The target was a HicA family toxin from a Verrucomicrobiota bacterium, the toxic partner in a type II toxin-antitoxin system.

Target sequence: MRTLPEISGNALVTCLCRHWDYHLIKQIGHHVRLETVNPRFQRLTIPVREKVTVELLMLILKSVAAHKRVEINQLLETL

The binder was an antibody Fv, numbered here sequentially along each chain.

Starting design: VH: EVQLQESGPSLVKPSQTLSLTCSVTGDSVTNNYWNWIRKFPGNKLEYMGYIDPLGDTSYNPSLESRISITRDTSKNQYYLQLNSVTTEDTATYFCARSILLRYLDYWGQGTTLTVSS VL: QAVVTQESALTTSPGETVTLTCRSSTGAFSIFYTANWVQEKPDHLFTGLIGGTTNRIPGVPARFSGSLIGDKAALTITGAQTEDEAIYFCALSYNGVFVFGGGTKLTVL

A model of the two together, with the target as the first chain:
Amino acid sequence: MRTLPEISGNALVTCLCRHWDYHLIKQIGHHVRLETVNPRFQRLTIPVREKVTVELLMLILKSVAAHKRVEINQLLETL
Amino acid sequence: EVQLQESGPSLVKPSQTLSLTCSVTGDSVTNNYWNWIRKFPGNKLEYMGYIDPLGDTSYNPSLESRISITRDTSKNQYYLQLNSVTTEDTATYFCARSILLRYLDYWGQGTTLTVSS
Amino acid sequence: QAVVTQESALTTSPGETVTLTCRSSTGAFSIFYTANWVQEKPDHLFTGLIGGTTNRIPGVPARFSGSLIGDKAALTITGAQTEDEAIYFCALSYNGVFVFGGGTKLTVL
């Protein structure tokens, strides 16, 4: 597995919305709520303050990869 | 096919609480977003709020002190409660489904409420 | 609070192409903040037409399309029909709520 990139929360949100069929629902303080219905309903809450920590980024990517039934490397290629 | 039907009183007195029911067939109230919208005399629409798939609610800030949206998953219904009504709450009330707050695809036929002494 | 502005009325003829517009006080529409179009026919018959600014809801006739024109959202009816006489509302999806415009009354003569 290659090294995780440094990425802001906003950049992660943009990637997920543009490439992975997530939709911005609302911002709640320093977090953004994203949702998808493909393949089924999933809700994510992503901090948008600054760069996402490596630990949090991996948790989000694992959750998305499992839900979308793709490999994490496929997600990394779109960041 | 998804169908929504509003029910409730047609007349309520000022200061009382309005309570409306939306009965849903063709989808579960635990899927998607379930909205309340009202149309005033003069053809103006006001979005009131929703209950989402997880049971969380969001309300138009202008109504937040008076509004409550709830659901009963066993009856496949969701509800509007609006407290302390005035004549300015006279409107036709609609329930509507939305997918991800993007697609207001199915609407009920509306129920007209008059607030009068 | 966001304000959504639409033409109050437009007139067209059968077979003509007509475009309704929608402007938001929040600025340009985006993939995050979208315009949605609904049609109201007599007896409070509301039907969704467009969601996510450009996406036609399944079952909606192909003559209806959604687009962006500059900073406005647009609903275009290509080849208007007499049954398209209705009130058309634009709804902004913004921060966990919808905000409706005042509606455009379309007359087809």

The target's site spanned a helix bearing T14, C17 and R18, strands carrying H23 through Q27, R33, E35, T36 and R43, and the loop residues V37 and F41. Every structure, and every gain or loss described here, was computed rather than measured.

The heavy-chain I99Q/L100E plus light-chain F32Y/Y33F mutant was predicted to bind far more loosely than the starting design. Heavy-chain L100 had rested against target H23, E35 and V37, and light-chain F32 against target V13, T14, C17 and L24; the other two positions made only glancing contact. No reliable pose emerged. A glutamate beside the target's E35 may have been repelled, though no swap was isolated.

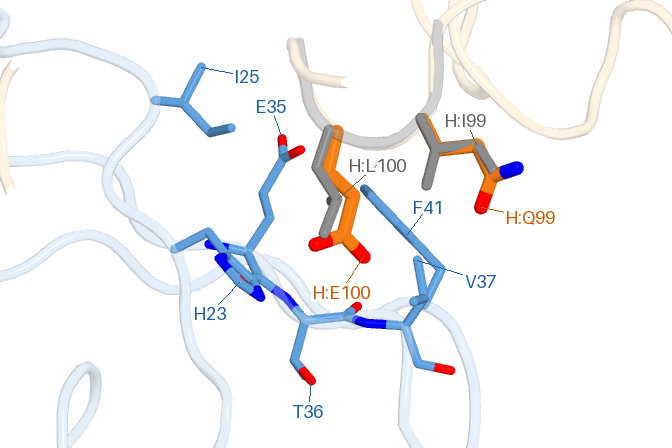
Heavy-chain L100E/I99Q overlaid on the earlier pose near target H23, E35 and V37, with old side chains gray, new ones orange and target residues blue. Dashes in these pictures mark polar contacts in a single prediction; a bond that most other predictions lack is treated as absent in the text.

For the heavy-chain Y50H/D52A/D56G/I99Q mutant, the computed strength of binding shrank sharply. In CDR-H2, D52 had formed salt bridges with target R33 and R43, and D56 with R43. The mutant could not be placed with confidence, plausibly because those arginines had lost both acidic partners.

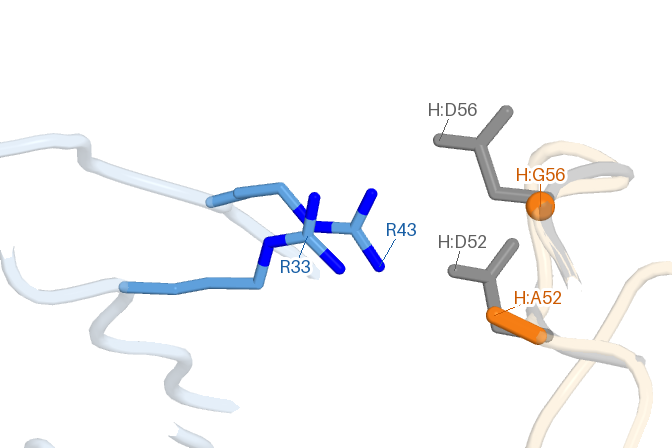
Heavy-chain D52A/D56G overlaid on the earlier pose beside target R33 and R43.

The heavy-chain Y33I/Y50N/P53S plus light-chain N95F mutant was set against the starting design, and its predicted binding was far inferior. Heavy-chain Y33 had hydrogen-bonded to target E35, heavy-chain P53 had leaned on target F41, and light-chain N95 had hydrogen-bonded to the target backbone at Q27. Isoleucine and phenylalanine side chains cannot make such bonds, but the uncertain pose left the cause open.

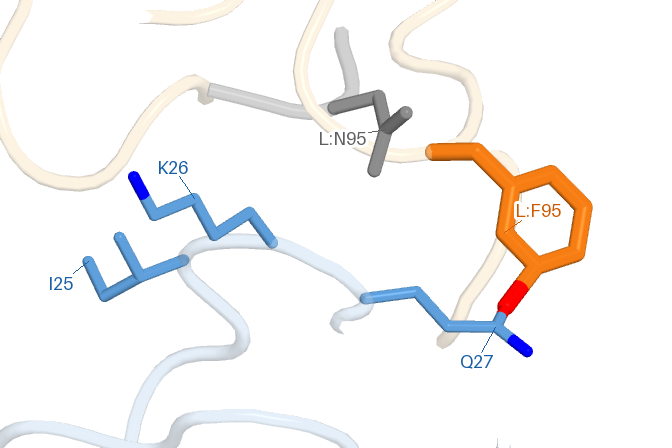
Light-chain N95F beside target I25, K26 and Q27.

The light-chain F32R mutant lost heavily on predicted affinity. The CDR-L1 phenylalanine had covered a largely nonpolar patch of target V13, T14, C17 and L24, and this swap alone left no dependable pose. A long, charged side chain probably suited that patch poorly.

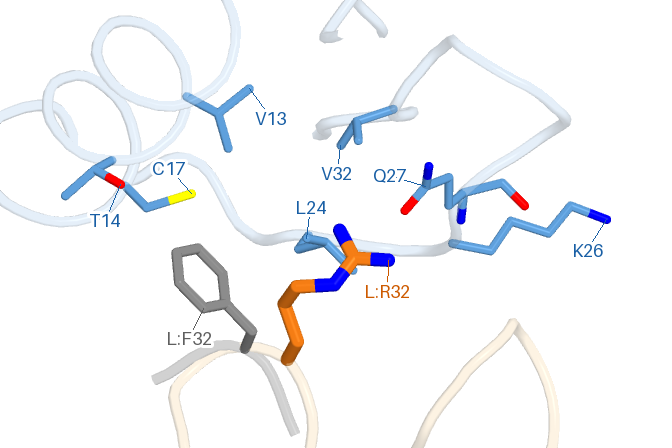
Light-chain F32R overlaid on the earlier pose near target V13, T14, C17 and L24.

With light-chain V97Q, the antibody was predicted to bind more tightly, and this mutant became the current lead. Neither valine nor glutamine at this CDR-L3 position touched the target consistently, so the contacts did not explain the gain.

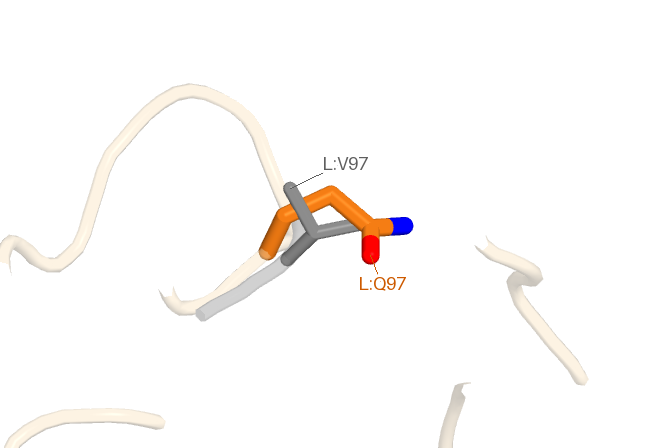
Light-chain V97Q, with no target residue close enough to be drawn.

For the heavy-chain Y33F/Y50E/L54S/L101R mutant, modelled binding strength fell steeply, and no convincing pose was found. Y33F removed the hydroxyl that had bonded to target E35, while L54S shortened a side chain that had lain against target F41 and R43. The other swaps put charges where contact had been light, including near the target's nonpolar I25. Any of these could have contributed.

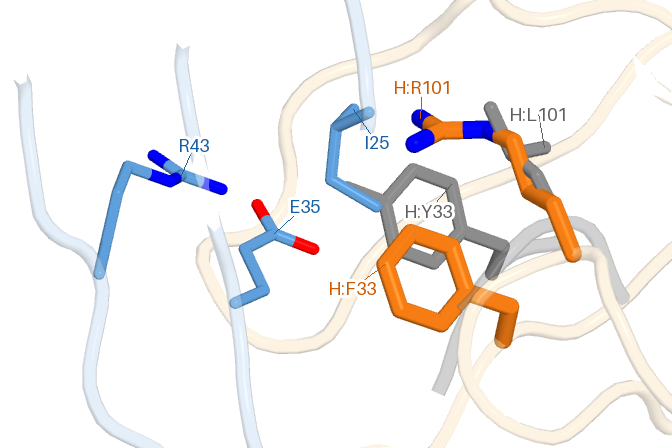
Heavy-chain Y33F/L101R with target I25, E35 and R43.

Compared with the current lead, the heavy-chain P53W/D56A/L100T plus light-chain G96A mutant was far inferior in predicted binding. Heavy-chain P53 had met target F41, D56 had paired with target R43, and L100 had nestled among target H23, E35, T36 and V37. Light-chain G96 had made a backbone hydrogen bond to target I25. The new pose was unresolved; a lost charge and poorer nonpolar fit were both possible causes.

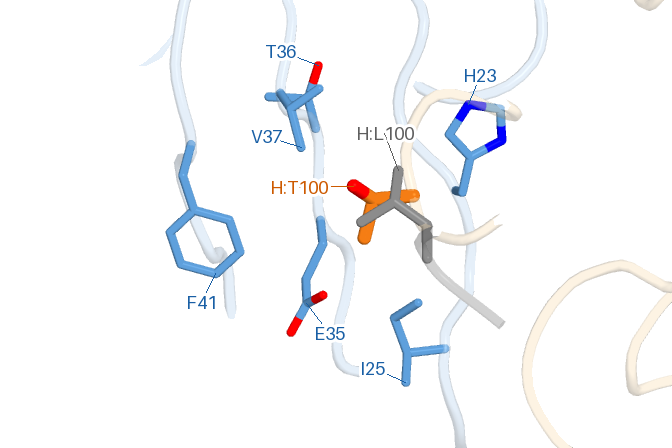
Heavy-chain L100T among target H23, I25, E35, T36, V37 and F41.

Against the current lead, the heavy-chain S58D/L101M plus light-chain T34V/N55K mutant won on predicted affinity and was carried forward. Heavy-chain S58 had only grazed target K26, whereas the aspartate formed a salt bridge with it. The flexible heavy-chain M101 settled against target I25, which leucine had scarcely reached. Neither light-chain position held a steady contact.

Elsewhere, heavy-chain D52 picked up a bridge to target R33 relative to the previous lead, light-chain N95 met target K26, and light-chain F32 left target C17. The added charge pairing and packing offered a likely explanation, although no single swap could be credited.

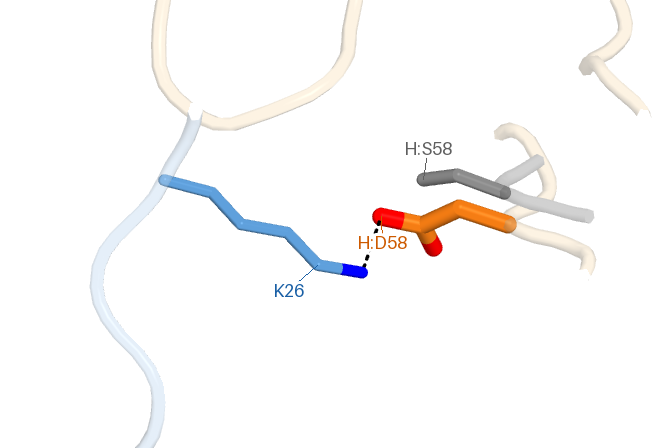
Heavy-chain S58D beside target K26.

With heavy-chain D52W, the antibody was expected to bind much more loosely than the current lead. The aspartate had bridged target R33 and R43, despite lying near the like-charged E35. Tryptophan instead lay against target F41 and R43, while heavy-chain P53 lost F41 and L54 lost both. The large ring apparently displaced its neighbours as well as forfeiting the salt bridges.

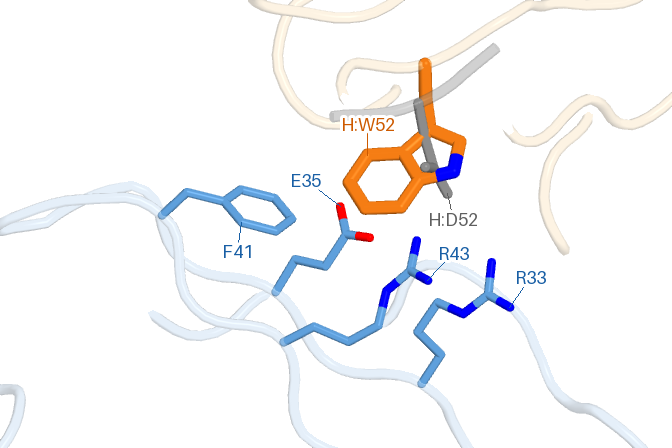
Heavy-chain D52W with target R33, E35, F41 and R43.

For the heavy-chain N31R plus light-chain S30G/F32G/Y33L mutant, predicted binding strength grew, making it the current lead. Light-chain F32 had rested on target L24, which glycine merely brushed, but the adjacent light-chain I31 gained contact with target T14 and L24. Removing the ring may have let the isoleucine settle onto the patch, though this was not tested alone. The other swapped positions made no steady contact. The gain came despite heavy-chain I99 leaving target V37 and heavy-chain R102 losing its hydrogen bond to the target's L24 backbone.

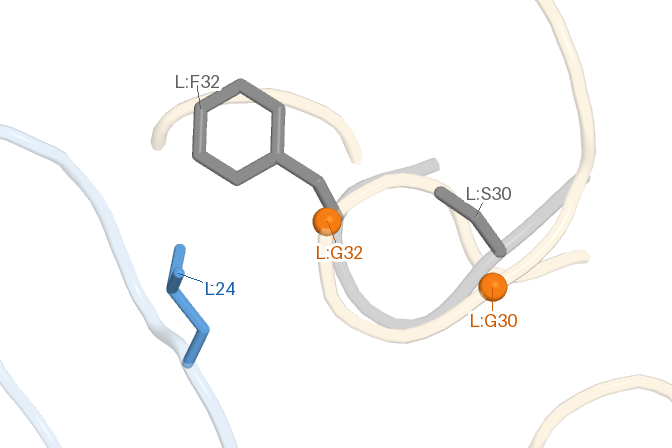
Light-chain F32G/S30G near target L24.

The heavy-chain D52K/D56N/D58L/L100A mutant was set against the current lead, and its computed binding proved far poorer, with no trustworthy pose. All three aspartates facing target K26, R33 and R43 were gone, one replaced by a positive charge likely to repel the arginines. Alanine also offered much less surface than leucine to target H23, E35, T36 and V37.

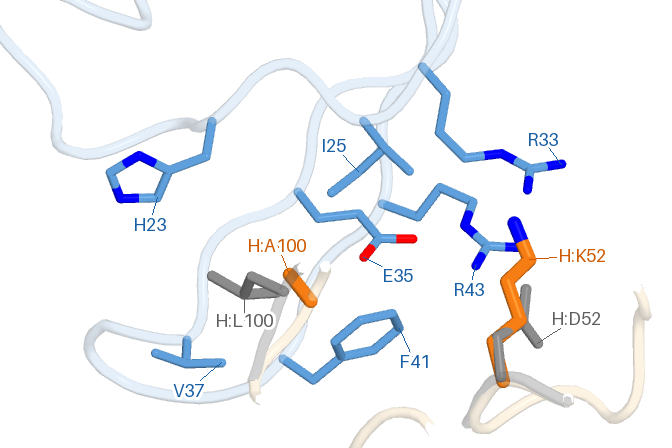
Heavy-chain L100A/D52K overlaid on the earlier pose near target H23, R33, E35, V37 and R43.

The heavy-chain D52E plus light-chain G32W/N95S/G96E mutant lost by a wide margin on predicted affinity. Glutamate kept the charge that had paired heavy-chain D52 with target R33 and R43, but lengthened its reach. The light-chain swaps added bulk near target L24 and altered both residues bonded to the target backbone at I25 and Q27. Without a credible pose, these effects could not be separated.

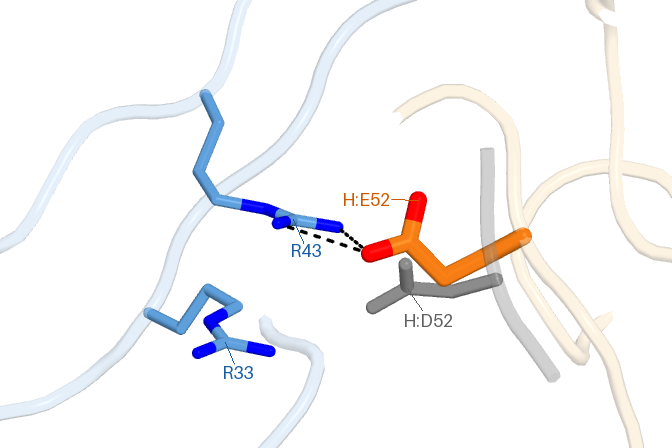
Heavy-chain D52E beside target R33 and R43.

With heavy-chain Y50H/P53I/R102Y plus light-chain G96A, the antibody was predicted to bind more loosely than the current lead. Heavy-chain Y50 had by then acquired a hydrogen bond to target K26, which the shorter histidine lacked. Heavy-chain Y102 still lay against target H23 but lost arginine's hydrogen bond to it, and heavy-chain D52 lost its bridge to target R33.

Heavy-chain I53 preserved contact with target F41, and light-chain A96 kept the backbone bond to target I25 while also touching K26. Light-chain I31 additionally reached target R18. The polar losses seemed to outweigh the added packing.

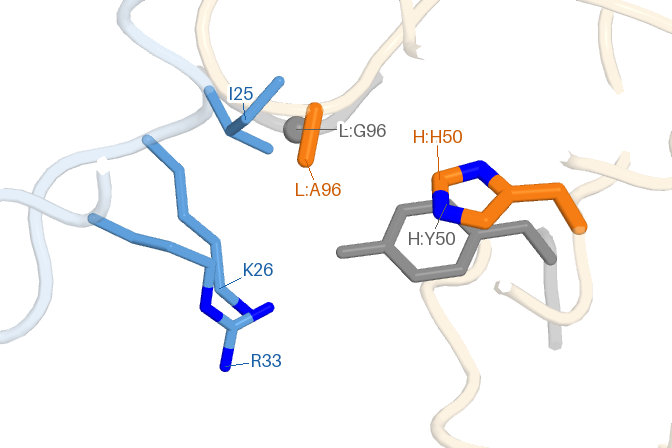
Light-chain G96A and heavy-chain Y50H with target I25, K26 and R33.

For the light-chain I31T mutant, the modelled strength of binding shrank. Isoleucine had covered target T14, C17 and L24, whereas the smaller, more polar threonine held no steady contact. This lone swap suggested that nonpolar packing at this position mattered.

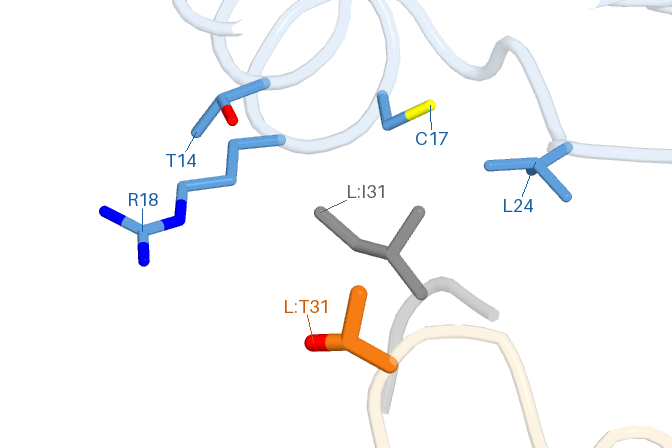
Light-chain I31T near target T14, C17, R18 and L24.

Set against the current lead, the heavy-chain R31N/D58N plus light-chain G32R/T53N mutant was far inferior in predicted binding, and its pose was uncertain. Heavy-chain D58N removed the charge paired with target K26, while light-chain G32R placed arginine near target L24, where it had already fared badly alone. The other two positions had made no steady contact.

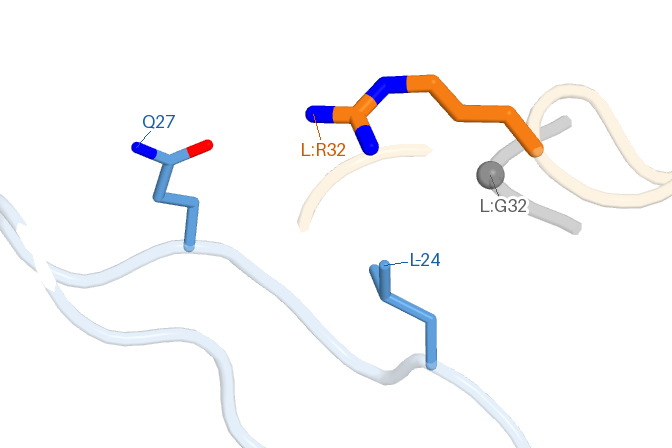
Light-chain G32R overlaid on the earlier pose near target L24 and Q27.

The best design overall carried heavy-chain N31R/S58D/L101M and light-chain S30G/F32G/Y33L/T34V/N55K/V97Q. It was predicted to bind far better than the starting design, with a confidently modelled interface.

Final design: VH: EVQLQESGPSLVKPSQTLSLTCSVTGDSVTRNYWNWIRKFPGNKLEYMGYIDPLGDTDYNPSLESRISITRDTSKNQYYLQLNSVTTEDTATYFCARSILMRYLDYWGQGTTLTVSS VL: QAVVTQESALTTSPGETVTLTCRSSTGAFGIGLVANWVQEKPDHLFTGLIGGTTKRIPGVPARFSGSLIGDKAALTITGAQTEDEAIYFCALSYNGQFVFGGGTKLTVL

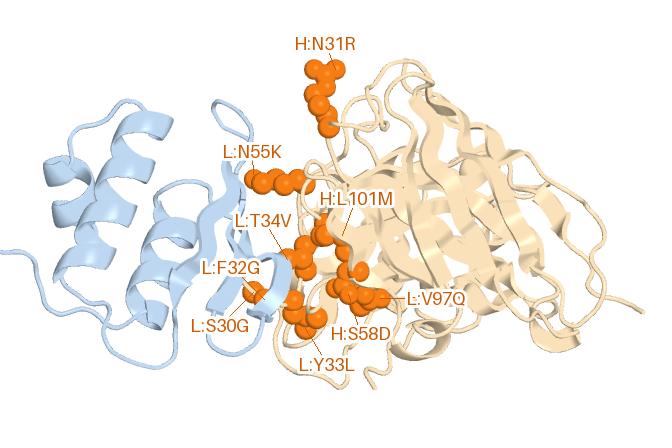
The final complex, with the target pale blue, the binder pale orange and side chains that differ from the start as orange spheres.

Against this target, the predictions favored aspartates at heavy-chain positions 52, 56 and 58, facing the target's R33, R43 and K26. Nonpolar side chains covered the neighbouring surfaces: heavy-chain P53 and L54 on target F41, heavy-chain L100 near target V37, heavy-chain M101 on target I25, and light-chain I31 on target T14, C17 and L24, with a small residue beside it at position 32. Hydrogen bonds completed the fit, from heavy-chain Y33, Y50 and R102 to target E35, K26 and H23, and from light-chain N95 and G96 to the target backbone.

The clearest things to avoid, each predicted from a single swap, were a bulky aromatic in place of heavy-chain D52, a small polar residue in place of light-chain I31, and arginine at light-chain position 32. Preferences elsewhere rested on combined swaps and were less certain.